User: The target is a DUF3168 domain-containing protein from Nocardioidaceae: MTAQANVDAILTVLNAALSPRKAYDLDKVPSTRPPQYVEITLARRFGANLKRSASTGIVGYRLTVAAVSQTTVSSVRTDLEECRAALEFNRLSVGPAKTTPIQFETNDDADYGSGWFAEYMTFTFAIGA
The starting minibinder is: DEEDREHMRERIRILKKFLQRRIRKYRRKLRRLLERLDRRDDDGDDKDDEEEEEEMMFLLEIFDAREEIRELDEKFRRKFE

Predicted structure:
């Protein structure tokens, strides 16, 4: 299963939960930026449990979710809590495979520069290739 | 266009700060592990299997964070260069 397939599945879940607000891959945010939206990145995680990595075809990932808003810090926090509710402990289907239950990792500091507020959460999971 | 590039650059800058903090965390954990092993018997005993796994886990966490930084830079280049 490709990394893009995992990104697409995550975006489907987040967009359903956030509607009418939108989630995007970091490099796919529209040039006309909505006043309130979510962006994600997904990275491979080789530092996952080594005992599990001995299993052929299991791939670990770290998902970073950023909620971004021009209006308030509370709207950013609301969006992140909705993203967490949609993801945490859930198993996502990606083609024929399912993720492990998605685990919340951490919440990181807000960025208030340029009139935009942003806060971040990270999650981990694994999935069979 | 220029505004979009600066927004993405700023998001990447902040993500890199998180990843650098993570690298420092695991480098500290690795240093503590190696210092603990150095204080043990000088009789030439090797690390046990659990200590080897712990060391490898810290090294892989550092590698993963460095790889994510590289991938963020590549994402930026692909979009704007």
């Amino acid at each position: 299963m490709t990394a893009q397939a995992n990104v697409d599945a995550i975006l489907t879940v987040l967009n359903a939960a956030l509607s009418p607000r939108k989630a995007y891959d970091l490099d796919k945010v529209p040039s006309t930026r909505p006043p309130q939206y979510v962006e994600i990145t997904l990275a491979r995680r080789f530092g996952a449990n080594l005992k599990r990595s001995a299993s052929t075809g299991i791939v670990g990932y770290r998902l970073t979710v950023a909620a971004v808003s021009q209006t308030t810090v509370s709207s950013v926090r609301t969006d992140l809590e909705e993203c967490r509710a949609a993801l945490e402990f859930n198993r996502l289907s990606v083609g024929p495979a399912k993720t492990t239950p998605i685990q919340f990792e951490t919440n990181d500091d807000a960025d208030y520069g340029s009139g935009w507020f942003a806060e971040y959460m990270t999650f981990t999971f694994a999935i069979g290739a | 266009d220029e505004e979009d590039r600066e927004h993405m650059r700023e998001r990447i800058r902040i993500l890199k700060k998180f990843l650098q903090r993570r690298i420092r965390k695991y480098r500290r954990k690795l240093r503590r592990l190696l210092e603990r092993l150095d204080r043990r018997d000088d009789d030439g005993d090797d690390k046990d299997d659990e200590e080897e796994e712990e060391e490898m886990m810290f090294l892989l966490e550092i590698f993963d964070a460095r790889e994510e930084i590289r991938e963020l830079d590549e994402k930026f280049r692909r979009k704007f260069e």
Where do they meet?

Reply: Two binder helices lie across the target's strands and neighboring loops. The first reaches target residues including Arg33, Glu39, Asp108 and Tyr120. The second runs from the target's Leu50 and Phe46 to its acidic Asp25 and Asp27. All structures and outcomes here are computed, and none has been measured.

User: What does F63R do in the first round?

Reply: It is expected to make a weaker binder. Phe63, on the binder's second helix, rests against target Phe46, while arginine finds no lasting partner. Losing that aromatic contact may be the cost in this sequence. The starting design remains the parent sequence, the one each swap builds on.

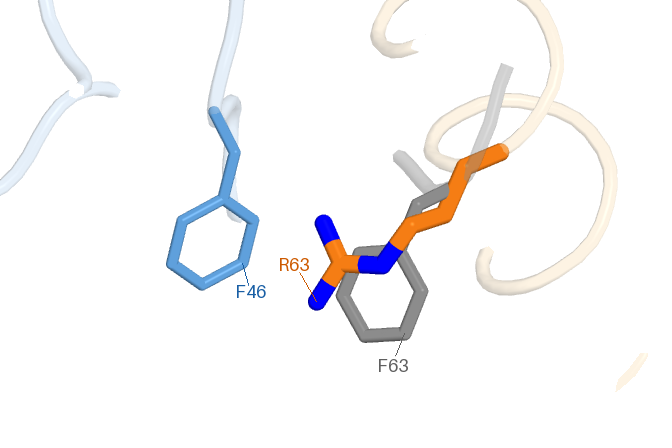
F63R is shown beside target Phe46, with the old side chain gray, the new one orange and the target blue. The close-ups each come from a single predicted structure, whose polar contacts are dashed; the description keeps to bonds found in a majority of the models.

User: What about K75P?

Reply: A much weaker binder is expected. Binder Lys75 forms salt bridges with target Asp25 and Asp27, and the proline variant cannot be placed reliably. Proline removes the positive charge and may also distort the second helix.

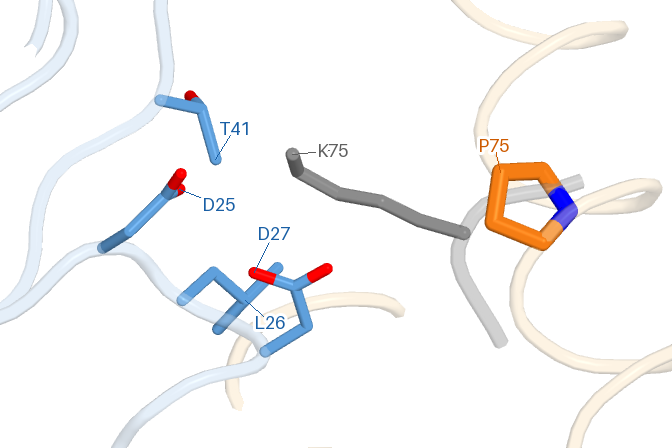
K75P is overlaid on the parent's pose near target Asp25 and Asp27.

User: How does D64Q fare?

Reply: This variant is expected to be a far weaker binder. Asp64, on the binder's second helix, hydrogen-bonds to the backbone of target Phe46 and Gly47 and lies against Arg45. With glutamine, the docking is uncertain. A short carboxylate probably fits those backbone groups better than a longer, neutral amide.

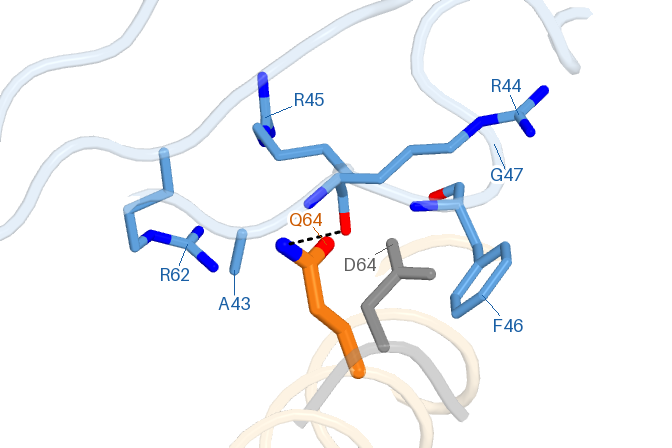
D64Q is shown with target Arg45, Phe46 and Gly47.

User: And R11E, on the first helix?

Reply: Expect a much weaker binder. Binder Arg11 sits against target Glu39, so the swap would put two acids together. That repulsion could explain why no dependable arrangement emerges.

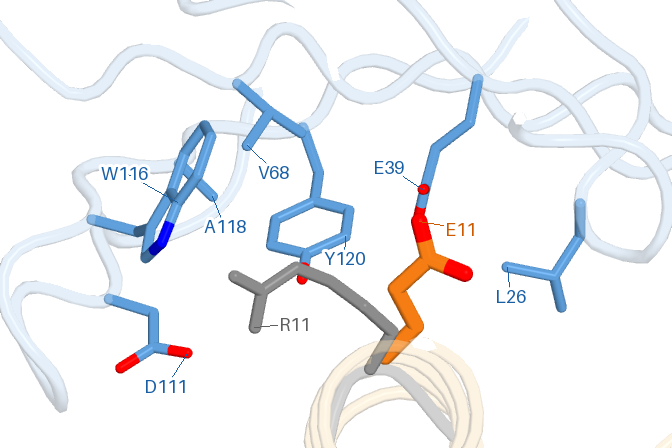
R11E is overlaid on the parent's pose near target Leu26, Glu39 and Asp111.

User: What happens with H7D?

Reply: The result is expected to be a stronger binder, and it becomes the parent sequence. Binder His7 hydrogen-bonds to target Arg33, whereas Asp7 makes a salt bridge with it, plausibly a better match for that positive charge. Elsewhere, binder Arg11 gains a hydrogen bond to the target's Leu26 backbone and contact with Val29. Target Tyr120 gains a hydrogen bond to the backbone of binder Leu15 but loses touch with binder Ile14.

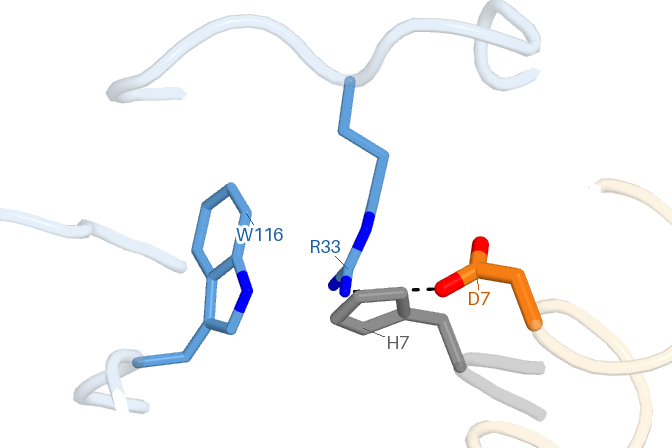
H7D is shown with target Arg33 and Trp116.

User: How does R11I compare with that parent sequence?

Reply: It is expected to be a far weaker binder. Binder Arg11 now forms a salt bridge with target Glu39, bonds to the Leu26 backbone and leans on Val29 and Tyr112, despite the nearby positive Arg33. Isoleucine's side chain can make neither polar link, which may be why the variant has no clear placement.

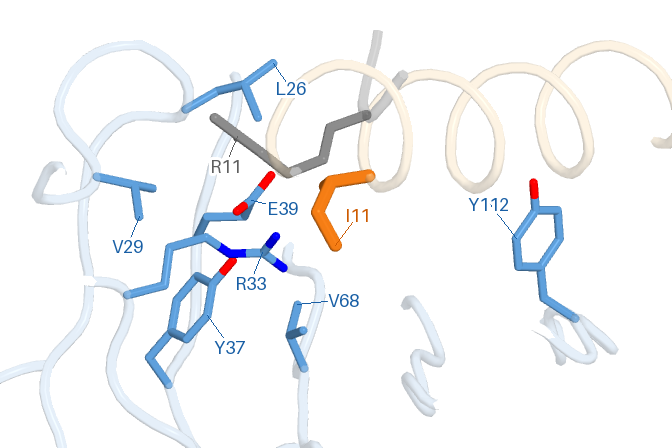
R11I appears among target Leu26, Val29, Glu39 and Tyr112.

User: What comes of D64R?

Reply: The prediction is a much weaker binder, with no trustworthy docking. Arginine probably cannot replace binder Asp64's hydrogen bonds to the target backbone, and it would bring bulk and positive charge beside target Arg45.

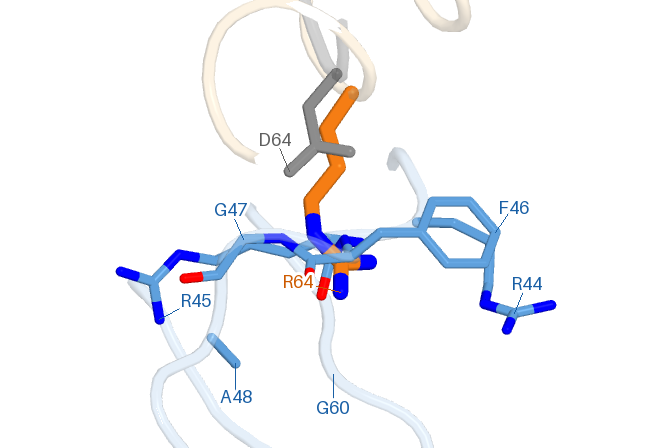
D64R is overlaid on the parent's pose near target Arg45, Phe46 and Gly47.

User: What does I14N do?

Reply: That swap is expected to give a far weaker binder. Ile14, on the binder's first helix, nestles against target Asp111 and Tyr112. Asparagine leaves the complex poorly defined, perhaps because a polar amide covers the tyrosine ring less well.

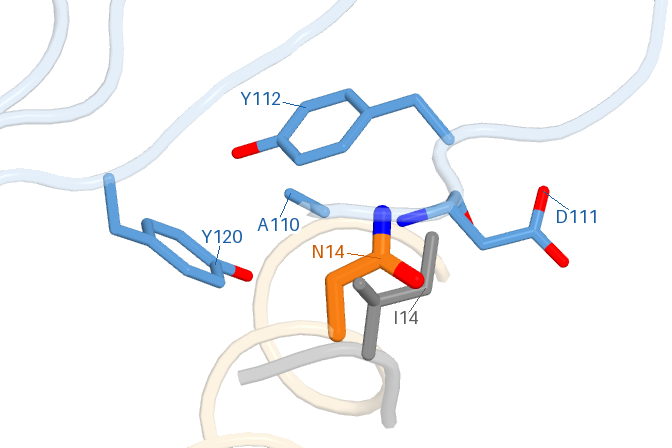
I14N is overlaid on the parent's pose beside target Asp111 and Tyr112.

User: And I14R at the same position?

Reply: Again, a much weaker binder is expected. Arginine could in principle pair with target Asp111, but no convincing complex forms. Together, the two swaps suggest that this spot prefers isoleucine's compact, nonpolar shape.

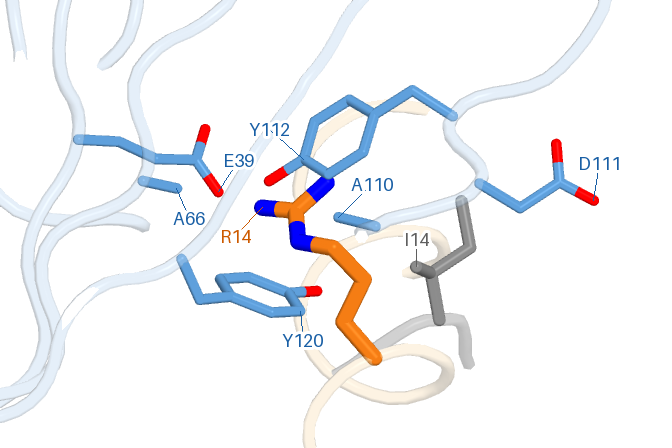
I14R is overlaid on the parent's pose near target Asp111, Tyr112 and Tyr120.

User: How about D4A?

Reply: It is expected to bind about as well, and the parent sequence keeps Asp4. This residue, near the start of the binder's first helix, touches target Ser31, which alanine only grazes. The contact seems to contribute little.

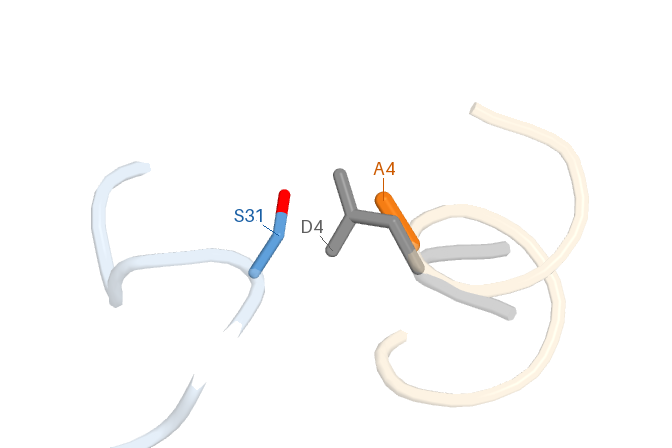
D4A is shown beside target Ser31.

User: What is the outcome for R11K?

Reply: Lysine is expected to make a far weaker binder, whose position on the target is unresolved. Charge alone therefore seems insufficient. Arginine's broad guanidinium group and longer reach may let it engage both target Glu39 and the Leu26 backbone, which would also fit the glutamate and isoleucine results.

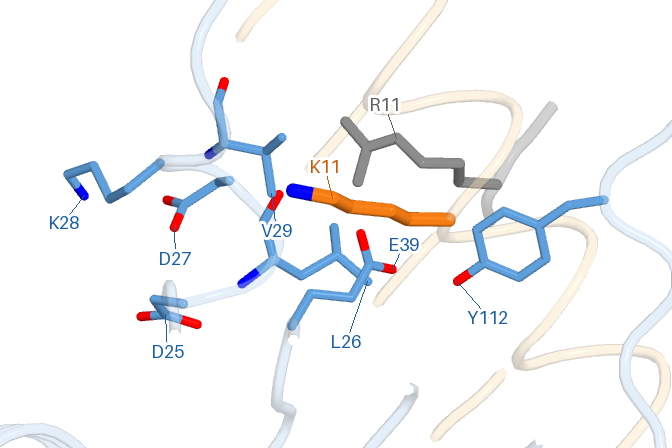
R11K is overlaid on the parent's pose near target Leu26, Val29 and Glu39.

User: What about R21Y?

Reply: This is expected to be a much weaker binder. Arg21, on the binder's first helix, makes a salt bridge with target Asp108 and a hydrogen bond to the Asp109 backbone. Tyrosine holds no stable contact, suggesting that this acidic loop wants a positive partner. Binder Arg11 also loses target Val29, and binder Leu15 loses its backbone bond to target Tyr120.

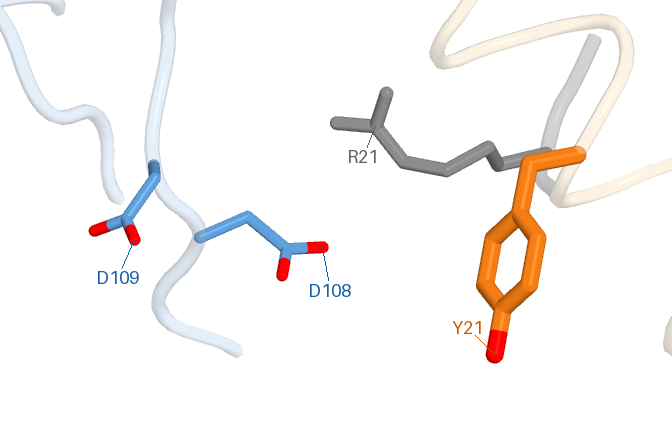
R21Y is shown with target Asp108 and Asp109.

User: And its neighbor, R22Q?

Reply: A far weaker binder is predicted, with no reliable placement. Binder Arg22 lies against target Arg62, so a neutral glutamine might have eased repulsion between like charges. The contacts do not readily explain this result.

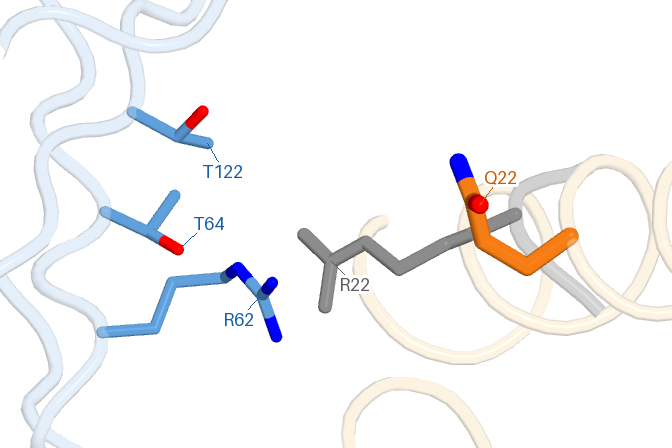
R22Q is overlaid on the parent's pose near target Arg62, Thr64 and Thr122.

User: How does E68M turn out?

Reply: It is expected to be a much weaker binder. Glu68, on the binder's second helix, touches target Ala43, and methionine reaches both Ala43 and Thr41. Binder Arg22 gains a salt bridge to target Glu105, while binder Arg11 loses target Val29. These shifts leave the size of the drop unexplained, and they show that added contact need not help.

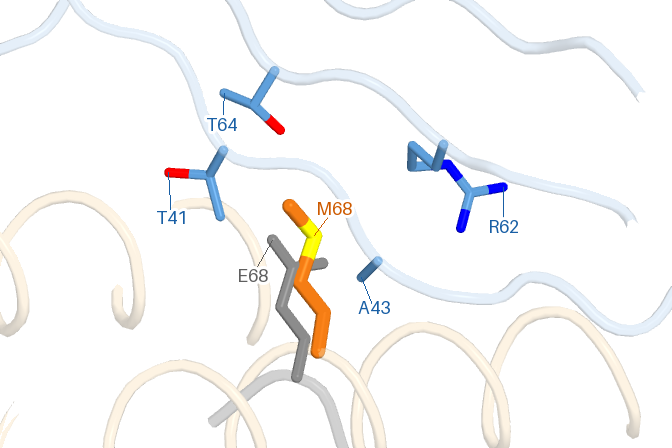
E68M is shown with target Thr41 and Ala43.

User: What does L15H bring?

Reply: A stronger binder is expected, so L15H joins H7D in the parent sequence. Leu15, on the binder's first helix, contacts target Tyr120. Histidine instead rests on target Leu26 and hydrogen-bonds to Glu39 and Tyr112, probably satisfying polar groups that leucine's side chain cannot.

Binder Phe18 also gains contact with target Ala110, and binder Arg21 and Glu68 gain hydrogen bonds to target Tyr120 and Thr41, respectively. In exchange, binder Met8 and Ile12 lose target Leu26, and binder Ile14 loses target Asp111.

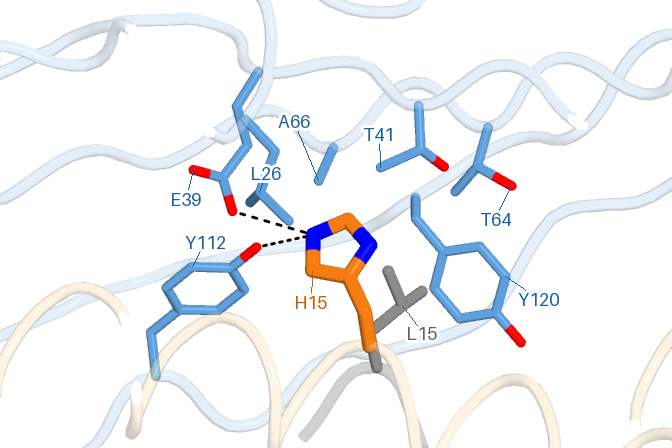
L15H appears among target Leu26, Glu39, Tyr112 and Tyr120.

User: What does F63R do in this parent sequence?

Reply: Predicted binding is about unchanged, and Phe63 stays. Arginine only brushes target Phe46, where phenylalanine sits against it, and binder Arg21 gains packing against target Asp108. The same swap hurt the starting design, so with H7D+L15H the interface may depend less on this aromatic contact.

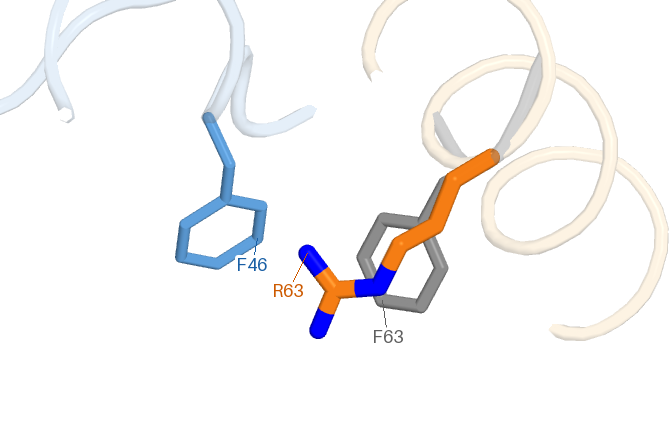
F63R is shown next to target Phe46.

User: And K75E?

Reply: The variant is expected to be a far weaker binder. Binder Lys75's salt bridges to target Asp25 and Asp27 give way to an acid facing two acids. Binder Met8, Ile12 and Ile14 recover the contacts lost with L15H, while Phe18 loses target Ala110 and Arg21 loses target Tyr120. Alongside K75P, this points to a need for positive charge here.

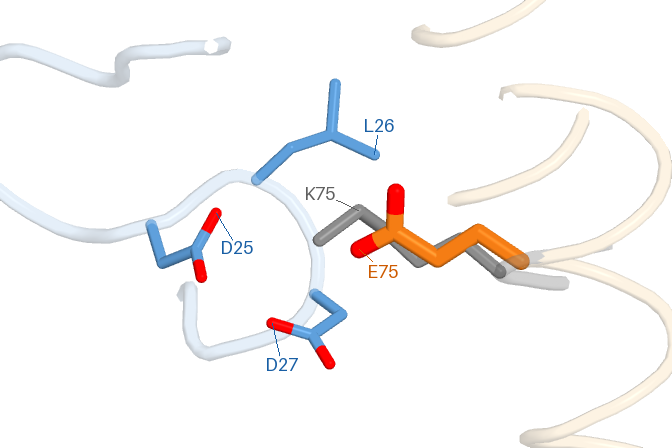
K75E is shown with target Asp25, Leu26 and Asp27.

User: Which design comes out best overall?

Reply: H7D+L15H, which is expected to be a much stronger binder than the start and has a confidently predicted interface: DEEDREDMRERIRIHKKFLQRRIRKYRRKLRRLLERLDRRDDDGDDKDDEEEEEEMMFLLEIFDAREEIRELDEKFRRKFE

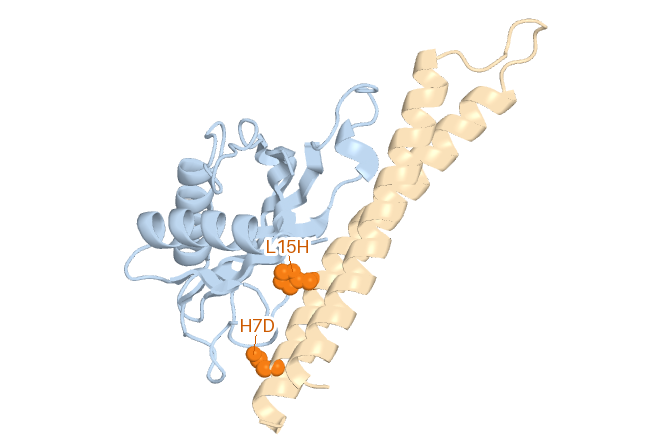
The whole complex shows the target in pale blue and the binder in pale orange, with binder Asp7 and His15 as orange spheres.

User: What does this target want from a binder?

Reply: The predictions favor well-matched charges and hydrogen bonds, supported by nonpolar packing. On the binder's first helix, they favor Asp7 facing target Arg33, Arg11 reaching target Glu39 and the Leu26 backbone, His15 bonding to target Glu39 and Tyr112, and Arg21 pairing with target Asp108. Nonpolar Ile14 suits target Tyr112. On the second helix, they favor short, acidic Asp64 at the target's Phe46 and Gly47 backbone, and positive Lys75 beside target Asp25 and Asp27.

They also favor keeping binder Arg22 and Glu68, for less obvious reasons. Binder Phe18, Leu60, Glu61 and Lys79 make contacts too, but no swap tests them. Position 4 tolerates alanine, while position 63 tolerates arginine in the best design but not in the starting one.

The predictions argue against reversing the charge at binder positions 11, 64 or 75, putting proline at 75, making 14 polar, or trading Arg21 for tyrosine. Even mild-looking swaps such as R11K and D64Q are expected to give much weaker binders, so side-chain reach and shape appear to matter along with charge.